Biochemist: The target is a carrier domain-containing protein from Streptomycetaceae.

Target sequence: MPVTAYPGLVAFIADKAEIPIEEVDPERTLEDLSLDSLTLIEIALYIQRAYGIEVPEGDLVLGQKLSEWAAYLDERSGR

Starting nanobody: QVQLVESGGGLVQAGGSLRLSCAASGFTVSTSDMHWYRQAPGKEREWVAAIFGRRGSTHYADSVKGRFTISRDNAKNTVYLQMNSLKPEDTAVYYCNVDVELSFLSYENYWGQGTQVTVSS

Predicted starting complex, target first:
Amino acid sequence: MPVTAYPGLVAFIADKAEIPIEEVDPERTLEDLSLDSLTLIEIALYIQRAYGIEVPEGDLVLGQKLSEWAAYLDERSGR
Amino acid sequence: QVQLVESGGGLVQAGGSLRLSCAASGFTVSTSDMHWYRQAPGKEREWVAAIFGRRGSTHYADSVKGRFTISRDNAKNTVYLQMNSLKPEDTAVYYCNVDVELSFLSYENYWGQGTQVTVSS
Repeated sequence: MPVTAYPGLVAFIADKAEIPIEEVDPERTLEDLSLDSLTLIEIALYIQRAYGIEVPEGDLVLGQKLSEWAAYLDERSGR
Repeated sequence: QVQLVESGGGLVQAGGSLRLSCAASGFTVSTSDMHWYRQAPGKEREWVAAIFGRRGSTHYADSVKGRFTISRDNAKNTVYLQMNSLKPEDTAVYYCNVDVELSFLSYENYWGQGTQVTVSS
């Protein structure tokens, strides 16, 4: 359930934030990483491609912790 | 159209090295997000490494960091995975994967057929 269960996603976020992958903290938000609404959309699209999980607009937002993103994915991956 | 062809797999003793190649056609490697994944028998597919097209930045799974290096040769439209200090737990089929941006915020994802890597103890 932590973000580290999705290492490809964590790497994608790290790349967008221009920080080492180790610095992607599950208690932080996309806002905390200075990422914006465009990047949120890019991440949602990556999730669809990488994990086959549809992320409708509004289901995930900039102010959510990355651990909440992981929980969202766990629920929809049939875990 | 889009094709990814992996090669370079084989049987190697623990501590050895292999270099995998992913020859790409139908898109430009230098502007695409390229990934390596692997899948061992009876296990879920595992992300290994990525090289991101925007900056050419690289990232690795903890299990391979310091031992594997992803790189690309844009002139040959090919991505590589240099695998050093190989361990039996690296035994898997290795897959190349690409995210191709077709237009603004429109992506397609493609997989190669895989190449077997077997590391004997």

Structural biologist: All structures and binding outcomes here are computed predictions, not measurements.

Biochemist: Numbering sequentially along each chain, the first round edits the nanobody with D33I, H35I, F52H and D99Q. What happens?

Structural biologist: The set is predicted to be strongly deleterious, with no reliable binding pose. In the starting design, F52 in CDR2 lies against the target's A11, F12 and D15, while D99 in CDR3 forms a salt bridge with target R49. Histidine is more polar than phenylalanine, and glutamine lacks aspartate's charge, so either could matter. CDR1's D33 and H35 only graze the target. The start remains the incumbent.

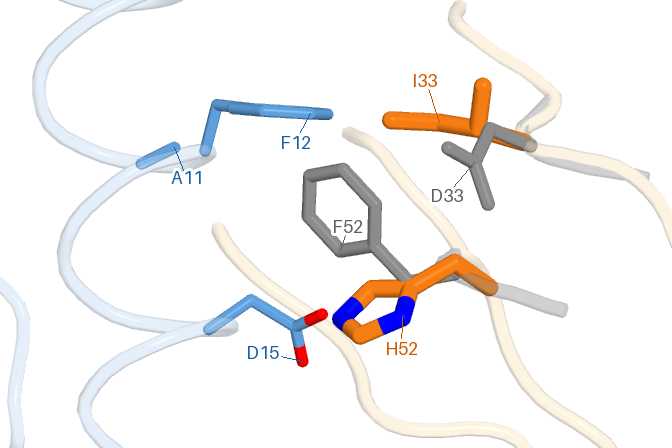
F52H and D33I, overlaid on the earlier pose near target A11, F12 and D15, with old side chains gray, new ones orange and target residues blue. In every panel, a dashed line is a polar contact in that particular model; the text follows the consensus of the predictions, so the two can differ.

Biochemist: What about M34S, R54S, S103G and N109T?

Structural biologist: Together they are predicted to be beneficial, and all are carried into a new incumbent. Positions 34, 54 and 103 have no lasting contact with the target before or after, and T109 only brushes target R49, where N109 rested against it. However, the unedited H59 gains a hydrogen bond to target D15. The loops may settle differently, though no single edit can be credited.

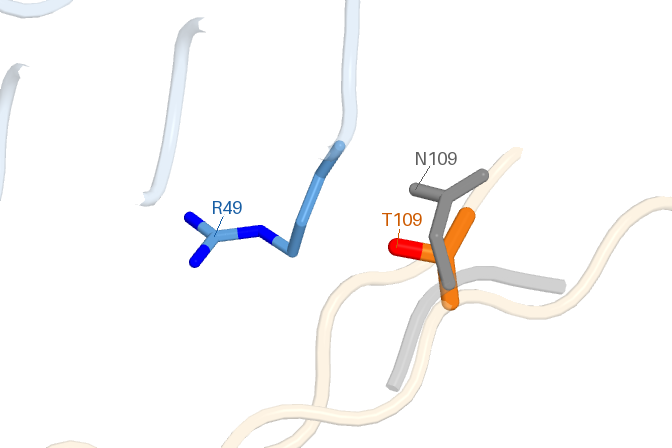
N109T beside target R49.

Biochemist: How do R55Y, D99E, L105M and Y107R fare?

Structural biologist: They are predicted to be highly deleterious, and no convincing complex forms. In the incumbent, R55 pairs with target D15, L105 nestles against target L38, I41 and L45, and Y107 lies on target L45 and R49. Tyrosine cannot supply R55's charge, and arginine at 107 would bring a positive charge close to R49. Glutamate at 99 keeps the charge but changes its reach.

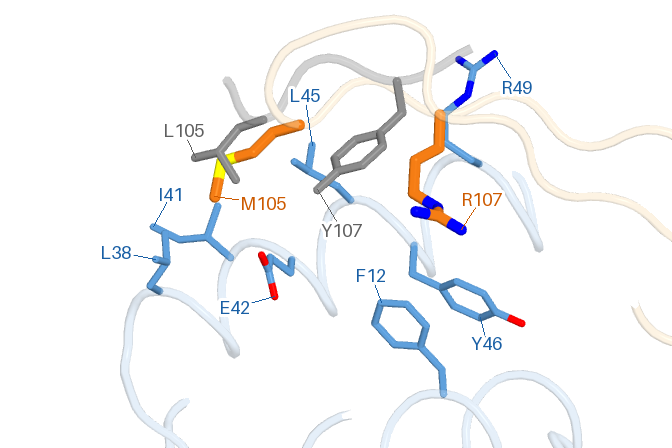
L105M and Y107R among target L38, I41, L45 and R49.

Biochemist: Next come S34M, restoring the methionine, and V100A.

Structural biologist: That pair is predicted to be deleterious, so the incumbent stays. Neither position holds a steady contact with the target in either design, yet the nanobody's H59 loses both its hydrogen bond and its packing with target D15. I would infer an indirect effect on loop shape, which the contacts cannot assign to either edit.

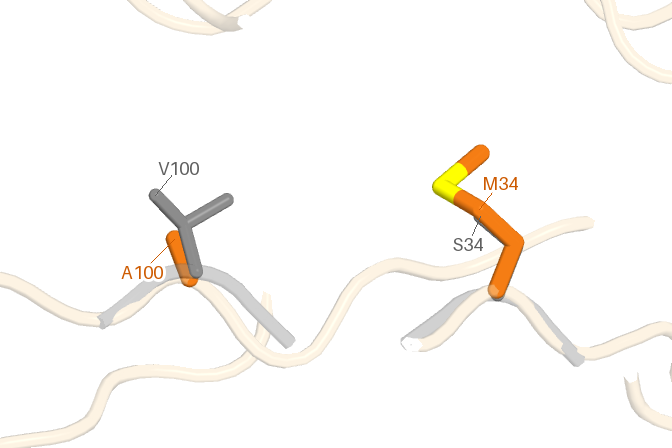
S34M and V100A, with no target residue near enough to draw.

Biochemist: And S57K with H59W, both in CDR2?

Structural biologist: These are predicted to be beneficial, and both join the incumbent. W59 keeps histidine's contacts with target A11, A14 and D15, including the hydrogen bond, and also reaches target I21. Tryptophan offers a broad nonpolar face along with a ring NH, which plausibly suits small alanines beside an aspartate. K57 gives up serine's hydrogen bond to D15 and only skims it. Elsewhere, H35 now rests on target Y46, while K65 loses its salt bridge to target E22. The added packing may outweigh those polar losses.

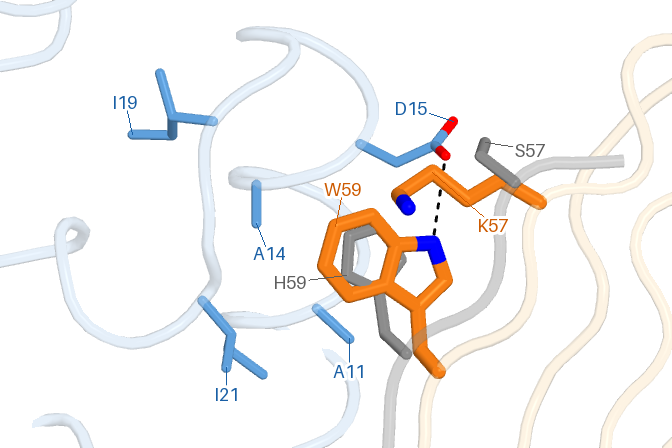
H59W and S57K near target A11, A14, D15 and I21.

Biochemist: What do F52Y and W59F do?

Structural biologist: Although both positions stay aromatic, the pair is predicted to be severely deleterious, leaving no dependable pose. Phenylalanine at 59 has a smaller ring and no side-chain donor for target D15. Tyrosine at 52 adds a hydroxyl that may fit poorly against target A11 and F12. Either could be responsible.

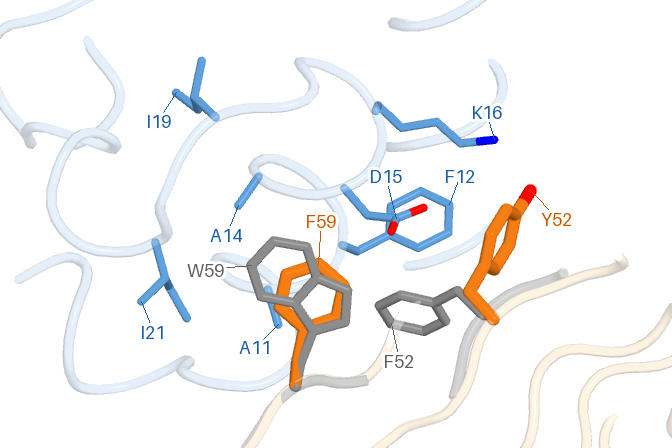
W59F and F52Y, overlaid on the earlier pose near target A11, F12, D15 and I21.

Biochemist: Suppose the edits are F52M and L105N.

Structural biologist: Then the change is predicted to be strongly deleterious, and the nanobody's placement becomes uncertain. Methionine stays nonpolar but lacks the flat ring that meets target F12. Asparagine puts a polar amide where leucine meets target L38, I41 and L45, which offer it no side-chain hydrogen bonds. Two separate patches may weaken at once.

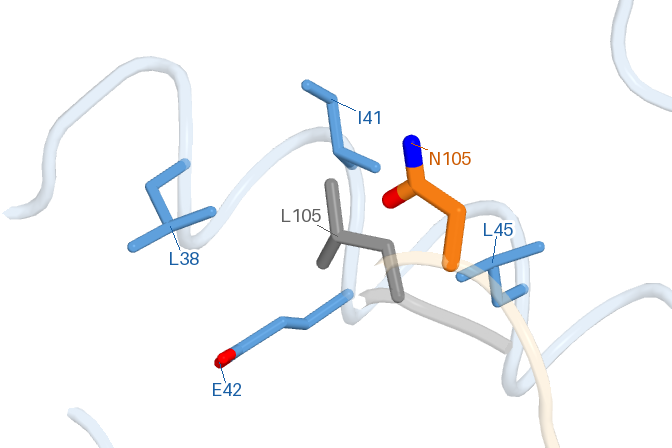
L105N beside target L38, I41, E42 and L45.

Biochemist: How about returning to the starting residues with S34M, K57S, W59H and T109N?

Structural biologist: Relative to the incumbent, that is predicted to be deleterious by a wide margin, though a pose survives. S57 regains its hydrogen bond to target D15, N109 settles back on target R49, and position 34 still makes no steady contact. But H59 retains only target A11 and A14, losing D15 and I21, and H35 leaves target Y46. The recovered contacts apparently do not compensate.

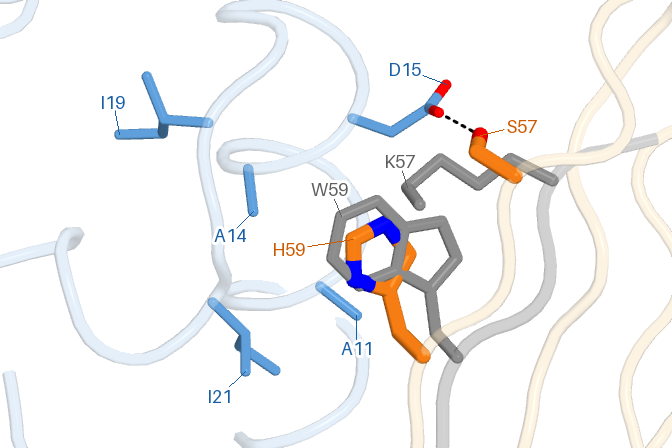
W59H and K57S near target A11, A14, D15 and I21.

Biochemist: What comes of D33E and Y107V?

Structural biologist: This round is predicted to be highly deleterious, with no trustworthy pose. D33 only grazes target F12, whereas Y107 spreads over target L45 and R49. An aromatic ring can lie along both a leucine and an arginine, and valine is probably too short to do so. Still, the longer acid at 33 could contribute.

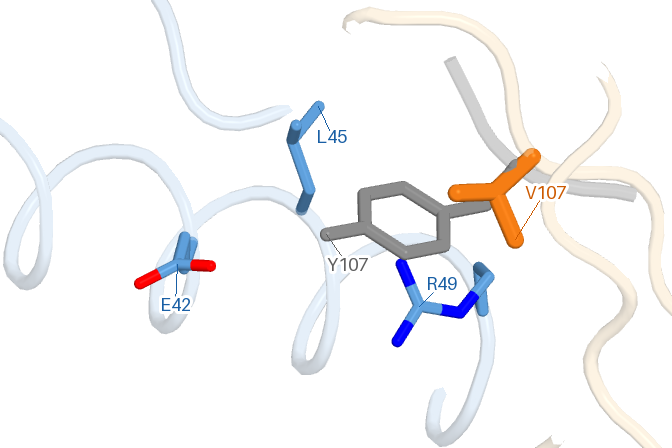
Y107V, overlaid on the earlier pose near target E42, L45 and R49.

Biochemist: And D33E combined with F52L, L105S and Y107D?

Structural biologist: The combination is predicted to be severely deleterious, without a settled pose. Serine and aspartate remove much of the nonpolar surface that CDR3 presents to target L38, I41 and L45. Aspartate might in principle pair with target R49, but nothing here suggests a rescue. The edits at 33 and 52 also alter the surface facing target F12.

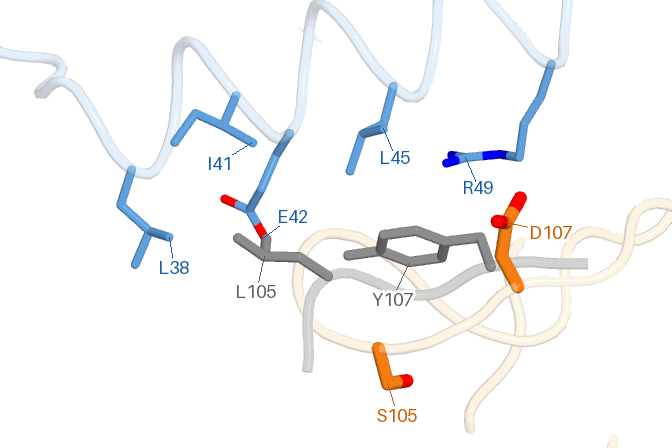
Y107D and L105S, overlaid on the earlier pose near target L38, I41, L45 and R49.

Biochemist: Where do F52L, D99V, F104L and T109K lead?

Structural biologist: They are predicted to be strongly deleterious, and no credible pose emerges. Valine cannot make D99's salt bridge to target R49, and lysine at 109 adds a positive charge near that arginine, a plausible double penalty. The leucines also replace the rings that contact target F12 from position 52 and target L38 from 104.

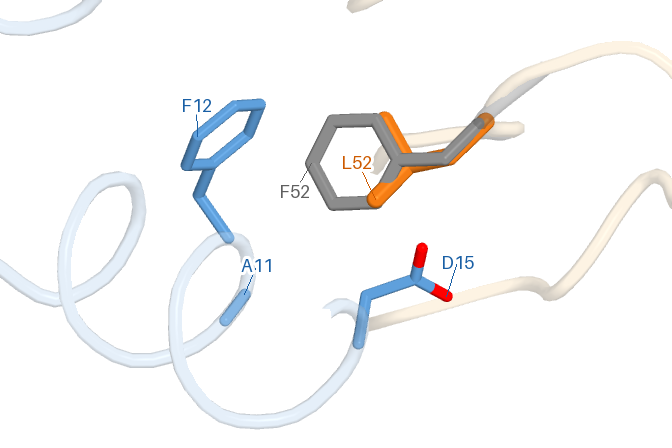
F52L, overlaid on the earlier pose near target A11, F12 and D15.

Biochemist: What about D33N with F52L?

Structural biologist: That is predicted to be highly deleterious, with the pose unresolved. Asparagine preserves the size of D33, which scarcely meets the target, so I suspect position 52. Leucine may not cover target A11, F12 and D15 as a flat ring does. The lost charge at 33 remains an alternative explanation.

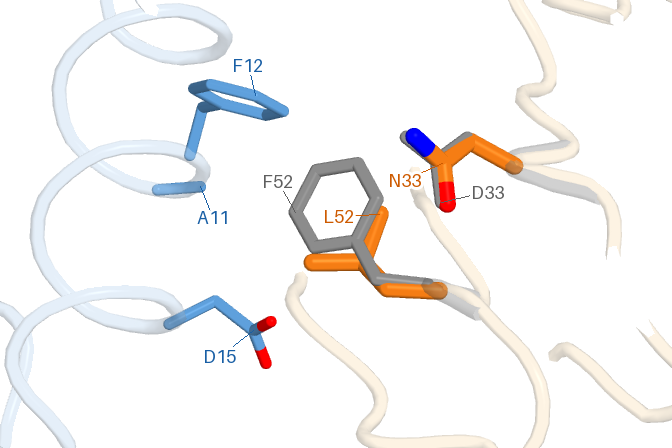
F52L and D33N, overlaid on the earlier pose near target A11, F12 and D15.

Biochemist: Now take F52Y, K57S, W59H and L105G.

Structural biologist: As a group they are predicted to be severely deleterious, yielding no reliable complex. Glycine removes the whole side chain that fits against target L38, I41 and L45. Meanwhile CDR2 gains a hydroxyl at 52 and loses the tryptophan that reaches target I21. S57 with H59 supports a pose in earlier designs, which points toward 52 or 105 for its loss here.

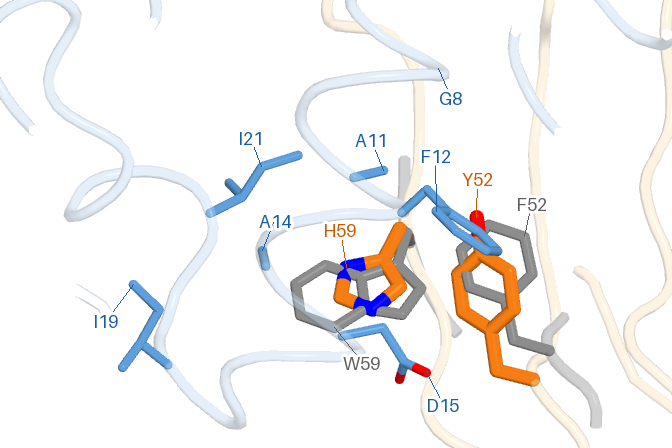
W59H and F52Y near target A11, F12, D15 and I21.

Biochemist: How does F52I with T109S compare?

Structural biologist: It is predicted to be strongly deleterious, and the binding mode is no longer clear. Serine only trims a methyl group from a residue at the fringe of target R49, making F52I the likelier cause. Isoleucine is hydrophobic but branches near the backbone, so shape probably matters against target A11 and F12.

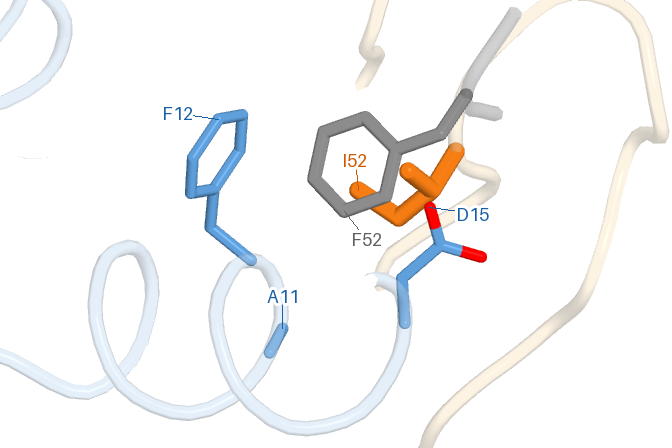
F52I beside target A11, F12 and D15.

Biochemist: What is the effect of F52S, F104M, L105I and T109V?

Structural biologist: The effect is predicted to be highly deleterious, with no pose to trust. The CDR3 edits offer nonpolar side chains but reshape the surface facing target L38, I41, L45 and R49. Serine at 52 is more drastic and would probably leave target A11 and F12 uncovered, so this says little about the milder edits individually.

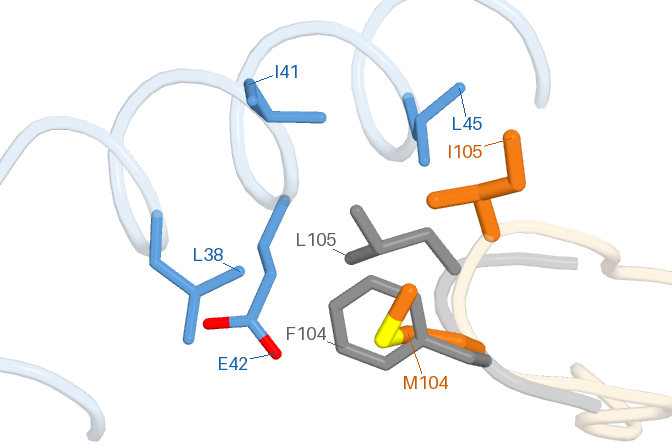
L105I and F104M, overlaid on the earlier pose near target L38, I41 and L45.

Biochemist: And R55M, K57F, L105I and T109Y?

Structural biologist: These are predicted to be severely deleterious, with no well-defined complex. The CDR2 edits remove the positive charges near target D15, including the one in R55's salt bridge. Rings at 57 and 109 may crowd positions that only skim the target, and isoleucine shifts the branch point of the side chain facing target I41 and L45.

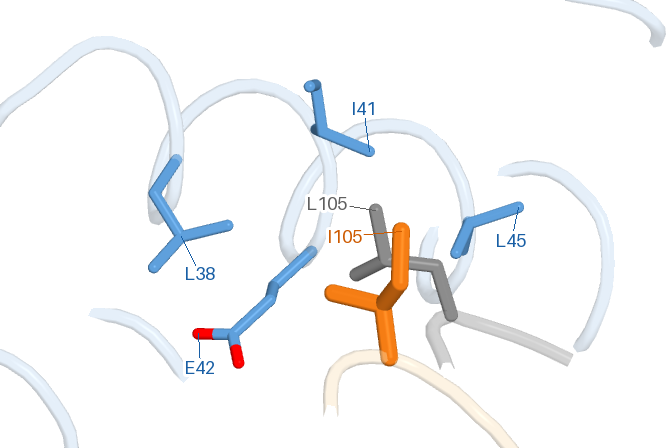
L105I near target L38, I41, E42 and L45.

Biochemist: What happens with R55K and W59D?

Structural biologist: The pair is predicted to be strongly deleterious, and no firm pose remains. Lysine keeps the charge at 55, though with different hydrogen-bonding geometry. Aspartate at 59 gives up tryptophan's coverage of target A11, A14 and I21 and places an acid beside target D15. Lost packing and repulsion seem the likelier explanation.

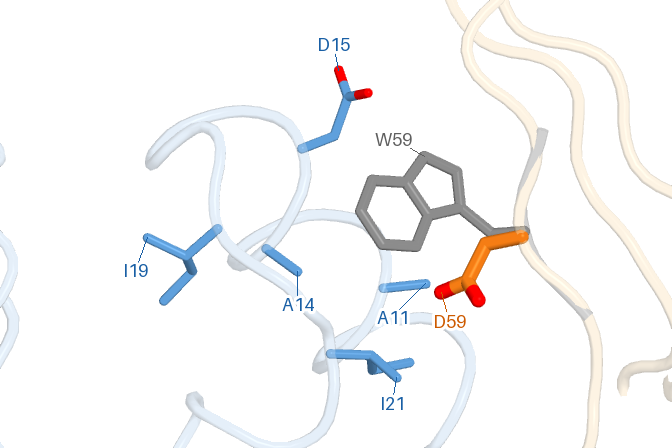
W59D, overlaid on the earlier pose near target A11, A14, D15 and I21.

Biochemist: How do L105M and Y107N turn out?

Structural biologist: They are predicted to be deleterious by a large margin, although the nanobody stays docked. M105 keeps leucine's contacts with target L38, I41 and L45 and adds target E42. N107 still meets target R49 but loses L45. Losing the ring on that leucine is a plausible cause, though methionine's flexibility could also carry a cost.

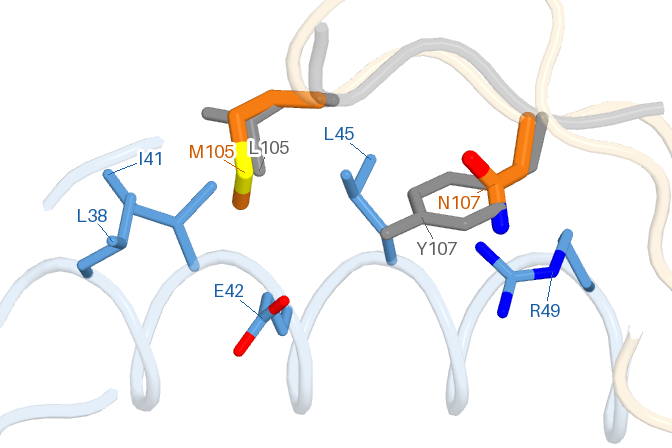
L105M and Y107N near target L38, I41, E42, L45 and R49.

Biochemist: Which design comes out best overall?

Structural biologist: The incumbent from round five, carrying M34S, R54S, S57K, H59W, S103G and N109T. It is predicted to bind far better than the start, and its modelled interface is confident.

Final nanobody: QVQLVESGGGLVQAGGSLRLSCAASGFTVSTSDSHWYRQAPGKEREWVAAIFGSRGKTWYADSVKGRFTISRDNAKNTVYLQMNSLKPEDTAVYYCNVDVELGFLSYETYWGQGTQVTVSS

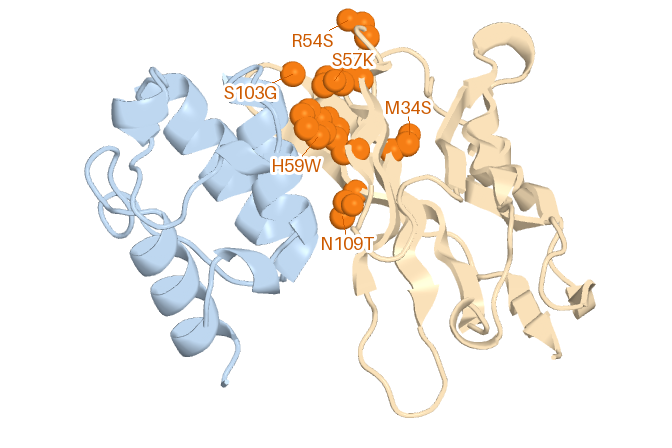
The whole final complex, with the target pale blue, the nanobody pale orange and side chains that differ from the start as orange spheres.

Biochemist: So what does this target want from a binder?

Structural biologist: The predictions favor covering two largely helical patches, each with nonpolar packing beside a charge pair. Around target A11, F12, A14, D15 and I21, they favor phenylalanine at nanobody position 52, a large ring able to donate a hydrogen bond at 59, as tryptophan does, and arginine at 55 to pair with D15.

Along target L38, I41, L45 and R49, they favor nonpolar F104 and L105, aromatic Y107, and acidic D99 to pair with R49. The nanobody's H35 adds contact with target Y46. In the framework, W47 covers target P7, G8 and A11 and E44 pairs with target R79, though neither is varied here.

The predictions argue against replacing F52, even with similar residues, against small or polar side chains at 105 and 107, and against an acid near target D15 or a base near target R49. Because every round combines edits, these preferences are inferences about individual positions. The predicted gains come with F52, R55, D99, F104, L105 and Y107 all kept, and with edits around them.